Mutating an antibody Fv against an MpsC domain

A lone lysine, set in a loop beside a largely hydrophobic surface of helix and strand, marks the binding site on the Na+-translocating membrane potential-generating system MpsC domain-containing protein from Bacillales. All structures and binding outcomes here were predicted by computer, not measured.

Target: MTEEAEKQPRSVQSFFANDRTLVVFREGILVTIEKELIRTGFEEHLKITKRHLEKKLLHAAGFEEILKRGVEDIFVDWDFQRDKSYIIFTLKP

Starting Fv: VH: EVKLVESGGGLVKPGGSLKLSCAASGFTFSGYGMSWVRQTPEKRLEWVATIYNIFNIIYSLDSVKGRFTFFRDNARNTLYLQMSSLRSEDTAMYFCSRGTFKTDENYWGQGTLVTVSS VL: DVLMTQTPLSLPVGLGDQASISCRSSQSLLRKGKPDSLEWYLQKPGQSPKLLIYKVSNRASGVPDRFSGSGSGTDFTLKISRVEAEDLGVYYCFQDHQYPFTFGGGTKLEIK

Here is the predicted structure of the unmutated complex.
Amino acid sequence: MTEEAEKQPRSVQSFFANDRTLVVFREGILVTIEKELIRTGFEEHLKITKRHLEKKLLHAAGFEEILKRGVEDIFVDWDFQRDKSYIIFTLKP
Amino acid sequence: EVKLVESGGGLVKPGGSLKLSCAASGFTFSGYGMSWVRQTPEKRLEWVATIYNIFNIIYSLDSVKGRFTFFRDNARNTLYLQMSSLRSEDTAMYFCSRGTFKTDENYWGQGTLVTVSS
Amino acid sequence: DVLMTQTPLSLPVGLGDQASISCRSSQSLLRKGKPDSLEWYLQKPGQSPKLLIYKVSNRASGVPDRFSGSGSGTDFTLKISRVEAEDLGVYYCFQDHQYPFTFGGGTKLEIK
Repeated sequence: MTEEAEKQPRSVQSFFANDRTLVVFREGILVTIEKELIRTGFEEHLKITKRHLEKKLLHAAGFEEILKRGVEDIFVDWDFQRDKSYIIFTLKP
Repeated sequence: EVKLVESGGGLVKPGGSLKLSCAASGFTFSGYGMSWVRQTPEKRLEWVATIYNIFNIIYSLDSVKGRFTFFRDNARNTLYLQMSSLRSEDTAMYFCSRGTFKTDENYWGQGTLVTVSS
Repeated sequence: DVLMTQTPLSLPVGLGDQASISCRSSQSLLRKGKPDSLEWYLQKPGQSPKLLIYKVSNRASGVPDRFSGSGSGTDFTLKISRVEAEDLGVYYCFQDHQYPFTFGGGTKLEIK
């Protein structure tokens, strides 16, 4: 059995909701193992784990250099049924 | 090795539209933020926009928001600028550049001329 | 917006002379624990701008050591120790400290 490769998101969009808030929408982000975990009843555990891990990875990615402002907080959440996620960056003043 | 080629410039009347392209080669296009910079007839340089691949984050001048649309096509290694509602003050040579805030390398294309005149 | 002011606007020099170009920003470009985001570009006649100096004082690849950059905060200087004919053109300072990114008005280096 060939393992499926990690897939790229089907779409990504972003916009500034206000001076301090950047919102990112992603679609088509779940890989095969994650879809299986959701189907077999581990949805809430997956969500908690992904929120924690992705928040750490986003802090490590150095977005403050792209944004030219400090990042006060990062919130990540998912709609697993629609294979969508969003990220909310709260920027420092 | 790194090559950026702009195209799509021309003469248009005020209120008109143009679509500029920047064909990129010689590097992994998706790994870099890309910018549009314009040079006025008075030789003043003006940053117009930067388009990041990550999260499709786009920054641009306030004066072009709502009139200029920026997008990139990683499959074609091409950066696009769709201009509309053009004004005489948009007359400039338009360059694309590979923005690099962490390296000693910076590349610019040759530019494409946009002239907005009645 | 960060206004970048260059002086002089025109700098006539003799070949072999030292040249000095000033750039002042309307706001501090200081970053905690990081070099200031200040660059210098040269645009030779009929060419696109080319990076000379990044992060205030670092020469870009292929740039001769007769070019040096210095300064911090709001005051920055580009020096050319011995001007050669290939150095002629317009010099621009540039900040990418905050959006919108901005260039200085340019300094034309020319033979007197």

Numbering is sequential along each chain, and antibody residues are labelled VH or VL.

Initially, CDR-H2 covered the hydrophobic surface, with VH F55 nestled among target V12, V24, L58, F63, I87 and F89. VL R31 and K34 formed salt bridges with target E65, while CDR-L3 met the loop lysine, target K68. Each step mutated the template, meaning the best design so far.

Step 1. Upon mutation to VH I54R/F55Y and VL Y99V, the complex was predicted to form far less readily. No reliable pose emerged. VH I54 had rested on target F63 and VH F55 had filled the hydrophobic pocket, so a charge and a hydroxyl may both have been unwelcome. Valine also removed the VL Y99 hydrogen-bond donor that had reached the backbone of target I66. The template stood.

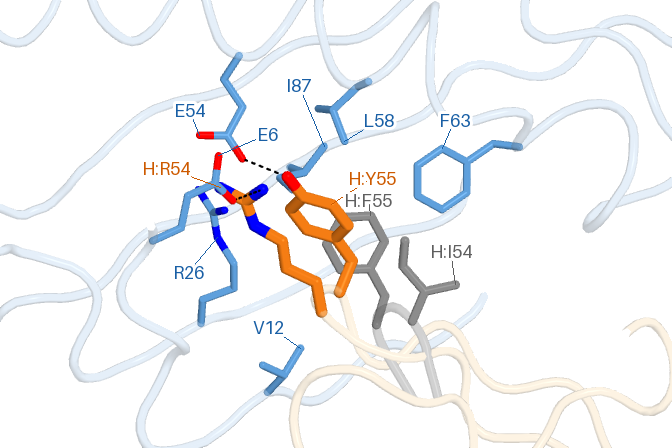
VH I54R/F55Y near target V12, L58, F63 and I87, with old side chains gray, new ones orange and target residues blue. Throughout, dashed lines are the polar contacts of just the one model drawn; some don't hold up in repeat predictions, and the text doesn't count them.

Step 2. With VL K34G/H97Y, the Fv was predicted to underperform the template by a wide margin. The model could not place it with confidence. Glycine cannot keep the salt bridge from VL K34 to target E65, and VL H97 had only grazed target K68. The lost charge pair may have contributed, but hardly explains so large a drop.

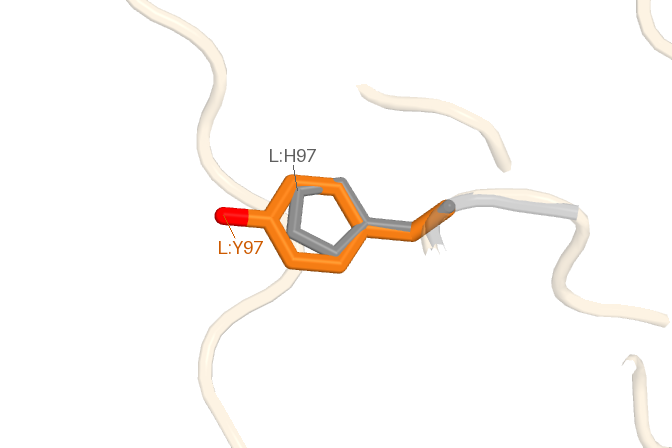
VL H97Y laid onto the earlier pose, with no target residue close enough to draw.

Step 3. Relative to the template, VH Y52P/I57L/K102P was predicted to bind about the same. VH P52 still lay against target I66 and VH L57 against target L22, while VH P102 gave up a faint touch on target E65. VH N56 gained contacts with target V12, and VH F101 with target I66, perhaps offsetting the loss of the VL K34 salt bridge and of VH F55 packing on V12. The template was retained.

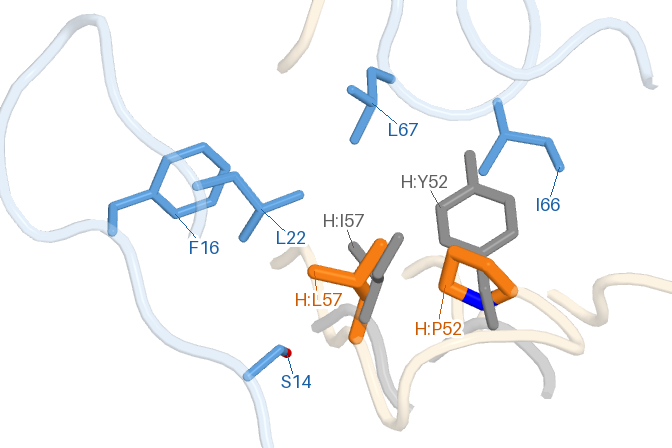
VH Y52P/I57L beside target F16, L22, I66 and L67.

Step 4. The VH Y52Q and VL H97Y mutations were roughly neutral for predicted affinity. Glutamine kept the contact with target I66, suggesting that no ring was needed there, and VL Y97 stayed on the fringe of target K68. VH I57 reached target F16, and VL R31 traded its salt bridge for a hydrogen bond to the K68 backbone. Neither mutation was kept, though this result cast suspicion on VL K34G in step 2.

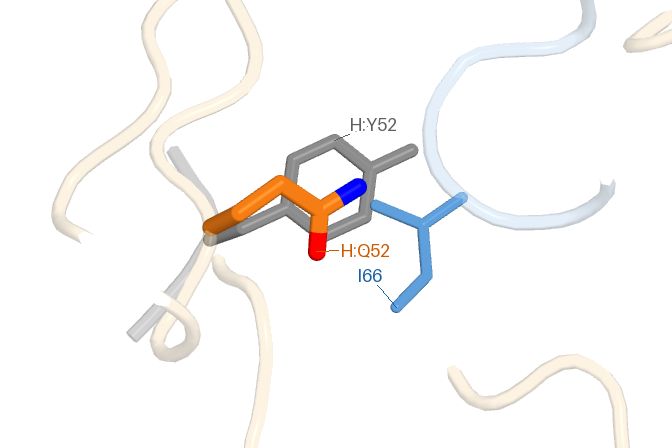
VH Y52Q next to target I66.

Step 5. Upon introduction of VH F101Y and VL D96E/F101S, the modelled complex formed about as readily. VH Y101 made new contacts with target E65 and I66, whereas the small VL S101 lost the ring's packing on target K68. VL E96 preserved the hydrogen bond to K68, as expected for one made through the main chain. VH F55 slipped off target V12. Gains and losses may have cancelled, and the template remained.

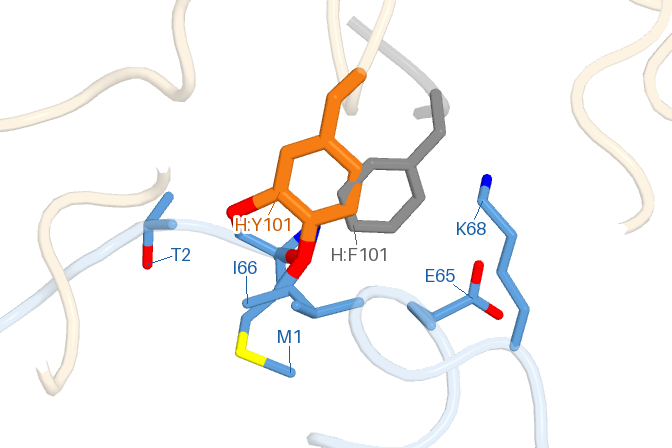
VH F101Y near target E65, I66 and K68.

Step 6. Carrying VH Y59D and VL H97R, the Fv fell far below the template in the prediction. It found no dependable pose. The VH Y59 ring had covered target F16 and L67, a nonpolar patch where a short carboxylate would be costly to bury. Arginine at VL 97, close to target K68, might also have added repulsion.

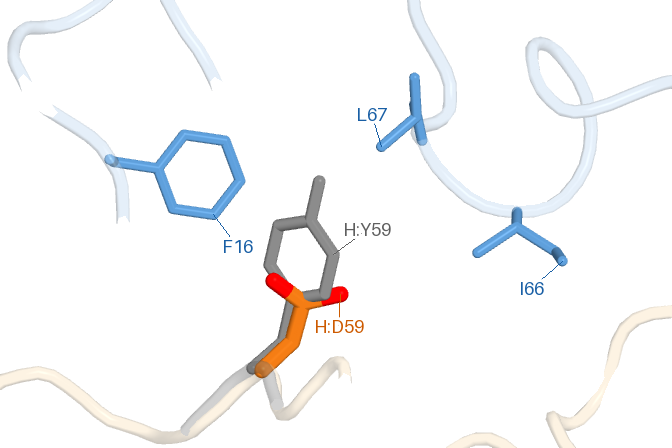
VH Y59D laid onto the earlier pose, with target F16, I66 and L67.

Step 7. Compared with the template, VH Y52L/Y59D was expected to bind far worse. Again the placement was uncertain. Since proline and glutamine had both maintained the contact from VH 52 to target I66, leucine seemed the lesser suspect. Aspartate facing target F16 and L67, shared with step 6, was the likelier cause.

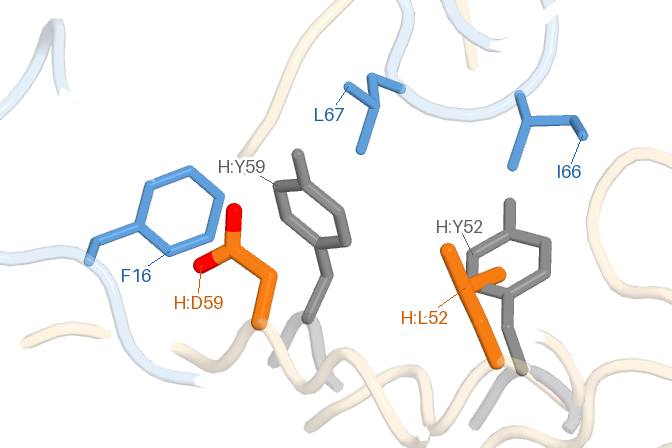
VH Y52L/Y59D near target F16, I66 and L67.

Step 8. The combination of VH F55Y/N56S and VL Y99W sharply reduced predicted affinity. No trustworthy complex was obtained. VH N56 had bonded to target S14 through its backbone, which serine could in principle do too. The pocket around VH F55 may have been unable to house a hydroxyl, or tryptophan may have disrupted the VL Y99 hydrogen bond to target I66. Step 1 also altered both positions, so their effects could not be separated.

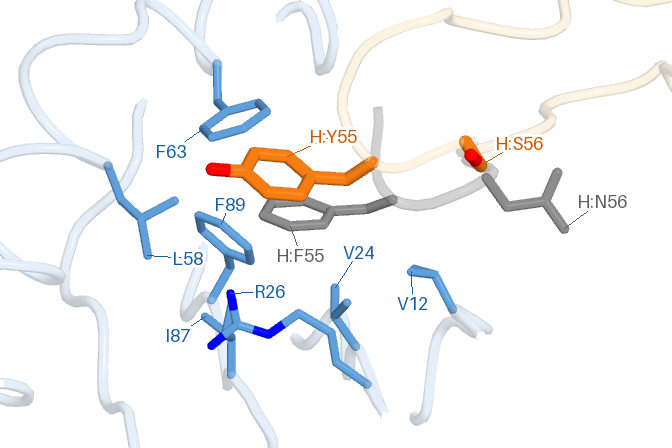
VH F55Y/N56S laid onto the earlier pose, among target V12, V24, L58, F63, I87 and F89.

Step 9. With VH I57Q and VL D96E in place, the complex was computed to form far less readily. The pose was unresolved. VL D96E had been tolerated in step 5, which pointed toward VH I57Q. Isoleucine had packed against target L22, and a polar amide there would probably shed water without finding a hydrogen-bond partner.

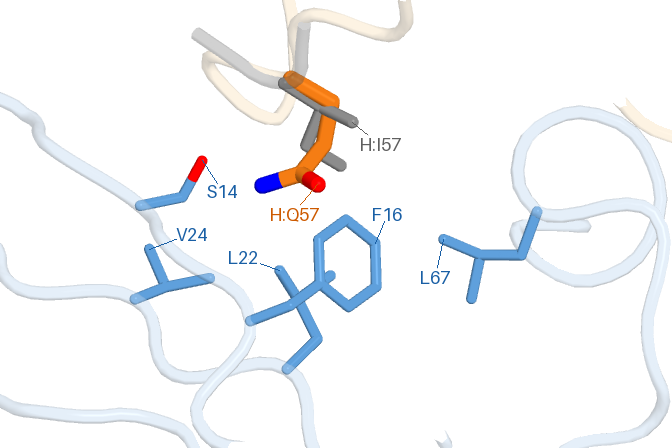
VH I57Q laid onto the earlier pose, near target F16, L22, V24 and L67.

Step 10. Bearing VH I58L/F101D and VL H97Y, the Fv was predicted to outperform the template. The new side chains explained little: VH L58 only brushed target S14 and F16, VH D101 made no lasting contact, and VL Y97 remained marginal to target K68. Nearby, VH N56 gained a hydrogen bond to the target V12 backbone and VH I57 reached target I66, while VL R31 made the same trade as in step 4. The benefit may have come from subtly repositioned loops. All three mutations entered the template.

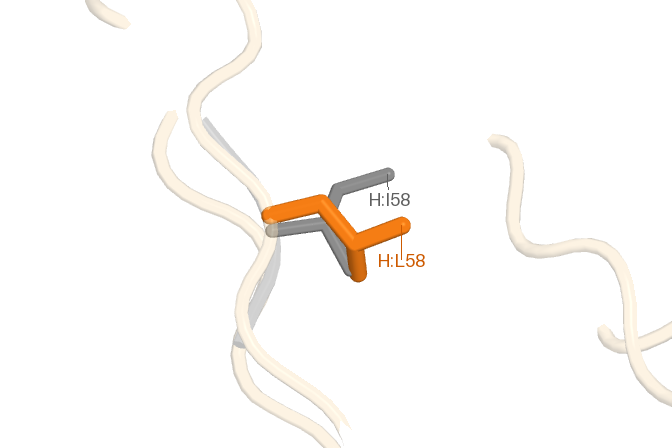
VH I58L, with no target residue near enough to be shown.

Step 11. Relative to the new template, VH Y52D with VL F101L was predicted to bind about equally. Even aspartate stayed against target I66, and leucine took over the nonpolar contact with target K68. VH I57 shifted from I66 to target F16, and VL Y99 lost touch with target L67. Both mutated positions appeared permissive, and the template was unchanged.

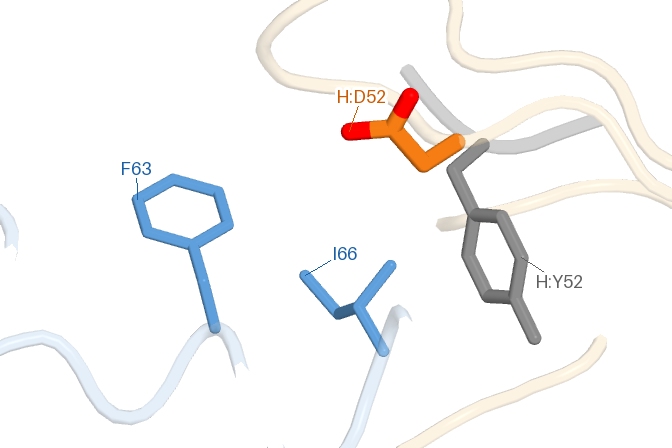
VH Y52D beside target F63 and I66.

Step 12. The VH Y52V/I57L mutations greatly lowered predicted affinity. Valine still met target I66, but VH L57 touched only target L22, where isoleucine had also reached F63 and I66. VH F55 lost target V12, VH Y59 lost target L67, and the backbone bond from VH N56 to target S14 disappeared. VH I57L had been tolerated in step 3, so its fit may depend on its neighbours, or valine may have disturbed the loop.

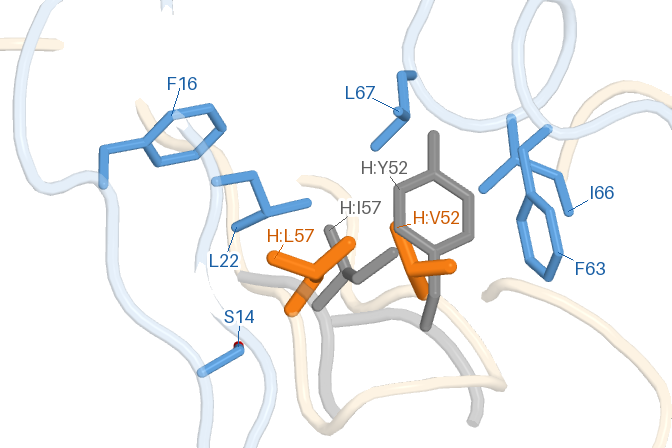
VH Y52V/I57L near target S14, L22, F63 and I66.

Step 13. Upon mutation to VH Y52Q/Y59H, the complex was predicted to form more readily. VH Q52 held the contact with target I66. VH H59 kept a flat ring on target F16 and L67, though it gave up a hydrogen bond from the tyrosine to the L67 backbone. VH I57 moved from I66 onto F16, so the smaller side chains may have let CDR-H2 settle more snugly. Both mutations were carried forward.

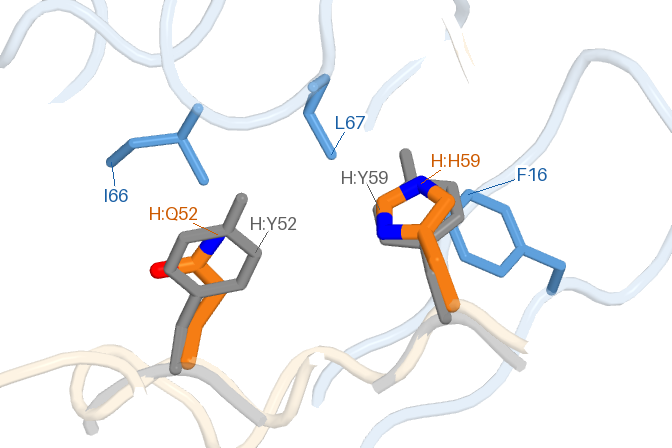
VH Y52Q/Y59H against target F16, I66 and L67.

Step 14. Given VH I57K and VL Y97Q/F101L, the Fv was predicted to fall well short of the template. No convincing pose was found. VH I57 had been enclosed by target F16, L22, F63 and L67, a poor home for a charged amine. This seemed the likeliest cause, since VL Y97 had scarcely met target K68 and VL F101L had been tolerated in step 11.

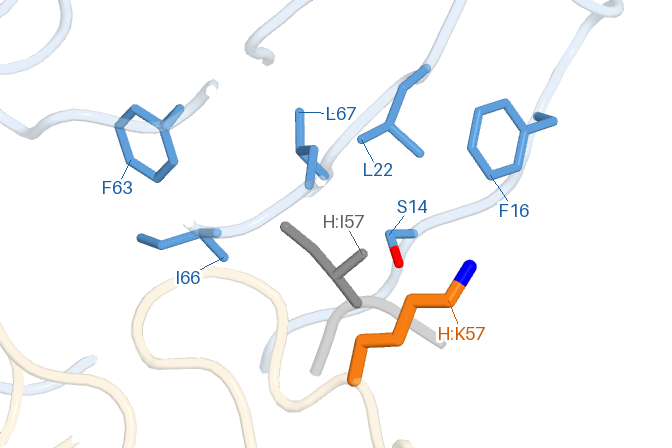
VH I57K near target F16, L22, F63 and L67.

Step 15. Against the template, VH H59Y/D101G with VL F101L was expected to bind worse. The restored tyrosine covered target F16 and L67 and regained its bond to the L67 backbone. VH G101, like the aspartate, made no stable contact, and VL L101 still packed on target K68. However, VL Y99 lost its hydrogen bond to the target I66 backbone, which may have outweighed the gain.

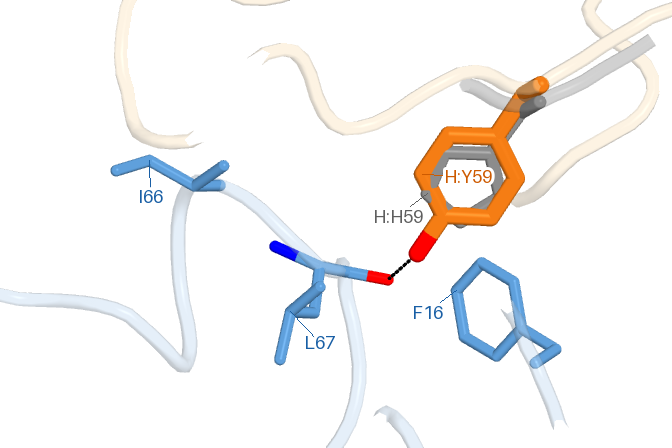
VH H59Y beside target F16, I66 and L67.

Step 16. The VH H59Y/N106S and VL K34G mutations reduced predicted affinity. VH 106 stayed clear of the target, VL G34 forfeited the salt bridge to target E65, and VH I57 lost target F63. As in step 15, VH Y59 bonded to the target L67 backbone while the VL Y99 bond to target I66 vanished. The recurrence suggested that histidine suited this template better, although neither step isolated it.

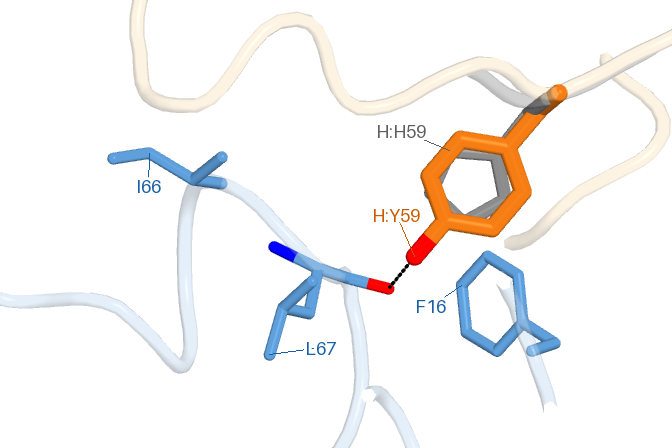
VH H59Y with target F16, I66 and L67.

Step 17. After VH I57M/H59F/K102S, the modelled complex formed far less readily. VH M57 kept target L22, F63 and L67 but exchanged F16 for F89. VH F59 still covered F16 and L67, and VH 102 had no regular contact before or after. Flexible methionine may have fitted less well than branched isoleucine, but the contacts did not explain the size of the loss.

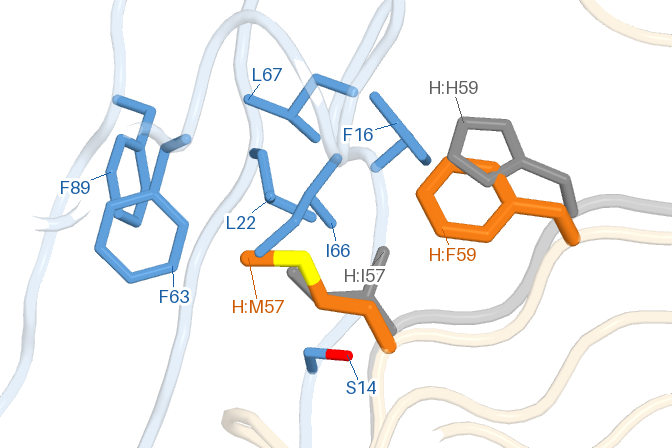
VH I57M/H59F among target F16, L22, F63, L67 and F89.

The best design came from step 13 and carried VH Y52Q/I58L/Y59H/F101D and VL H97Y. It was predicted to bind far better than the starting Fv, with moderate confidence in its modelled interface.

Final Fv: VH: EVKLVESGGGLVKPGGSLKLSCAASGFTFSGYGMSWVRQTPEKRLEWVATIQNIFNILHSLDSVKGRFTFFRDNARNTLYLQMSSLRSEDTAMYFCSRGTDKTDENYWGQGTLVTVSS VL: DVLMTQTPLSLPVGLGDQASISCRSSQSLLRKGKPDSLEWYLQKPGQSPKLLIYKVSNRASGVPDRFSGSGSGTDFTLKISRVEAEDLGVYYCFQDYQYPFTFGGGTKLEIK

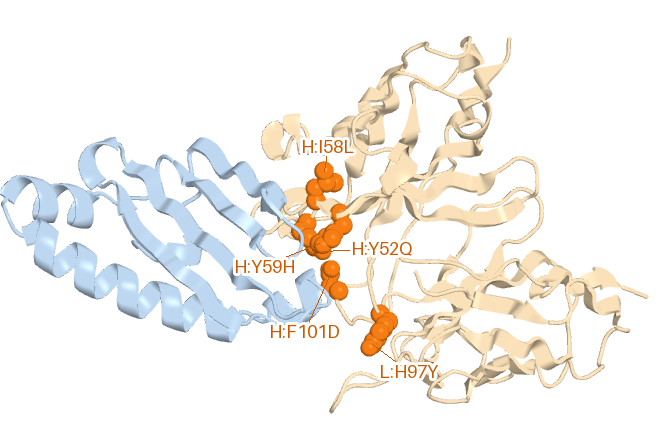
The final complex, with the target pale blue, the Fv pale orange and side chains that differ from the start as orange spheres.

For this target, the predictions favored a hydrophobic CDR-H2: phenylalanine at VH 55 in the pocket, isoleucine at VH 54 against target F63, and isoleucine at VH 57 among target F16, L22, F63 and L67. VH N56 secured the loop with hydrogen bonds to target V12 and S14. VH 59 appeared to need a ring over target F16 and L67, preferably histidine alongside VH Q52, while VH 52 itself accepted varied side chains.

At the edge of the site, the predictions favored keeping VL Y99 bonded to the target I66 backbone and VL K34 paired with target E65, with the VL 96 main chain holding target K68. VL 101 was more forgiving. The main things to avoid were added charge or polarity at VH 54, 55 and 57, and aspartate at VH 59. Because every step combined mutations, these preferences remain inferences.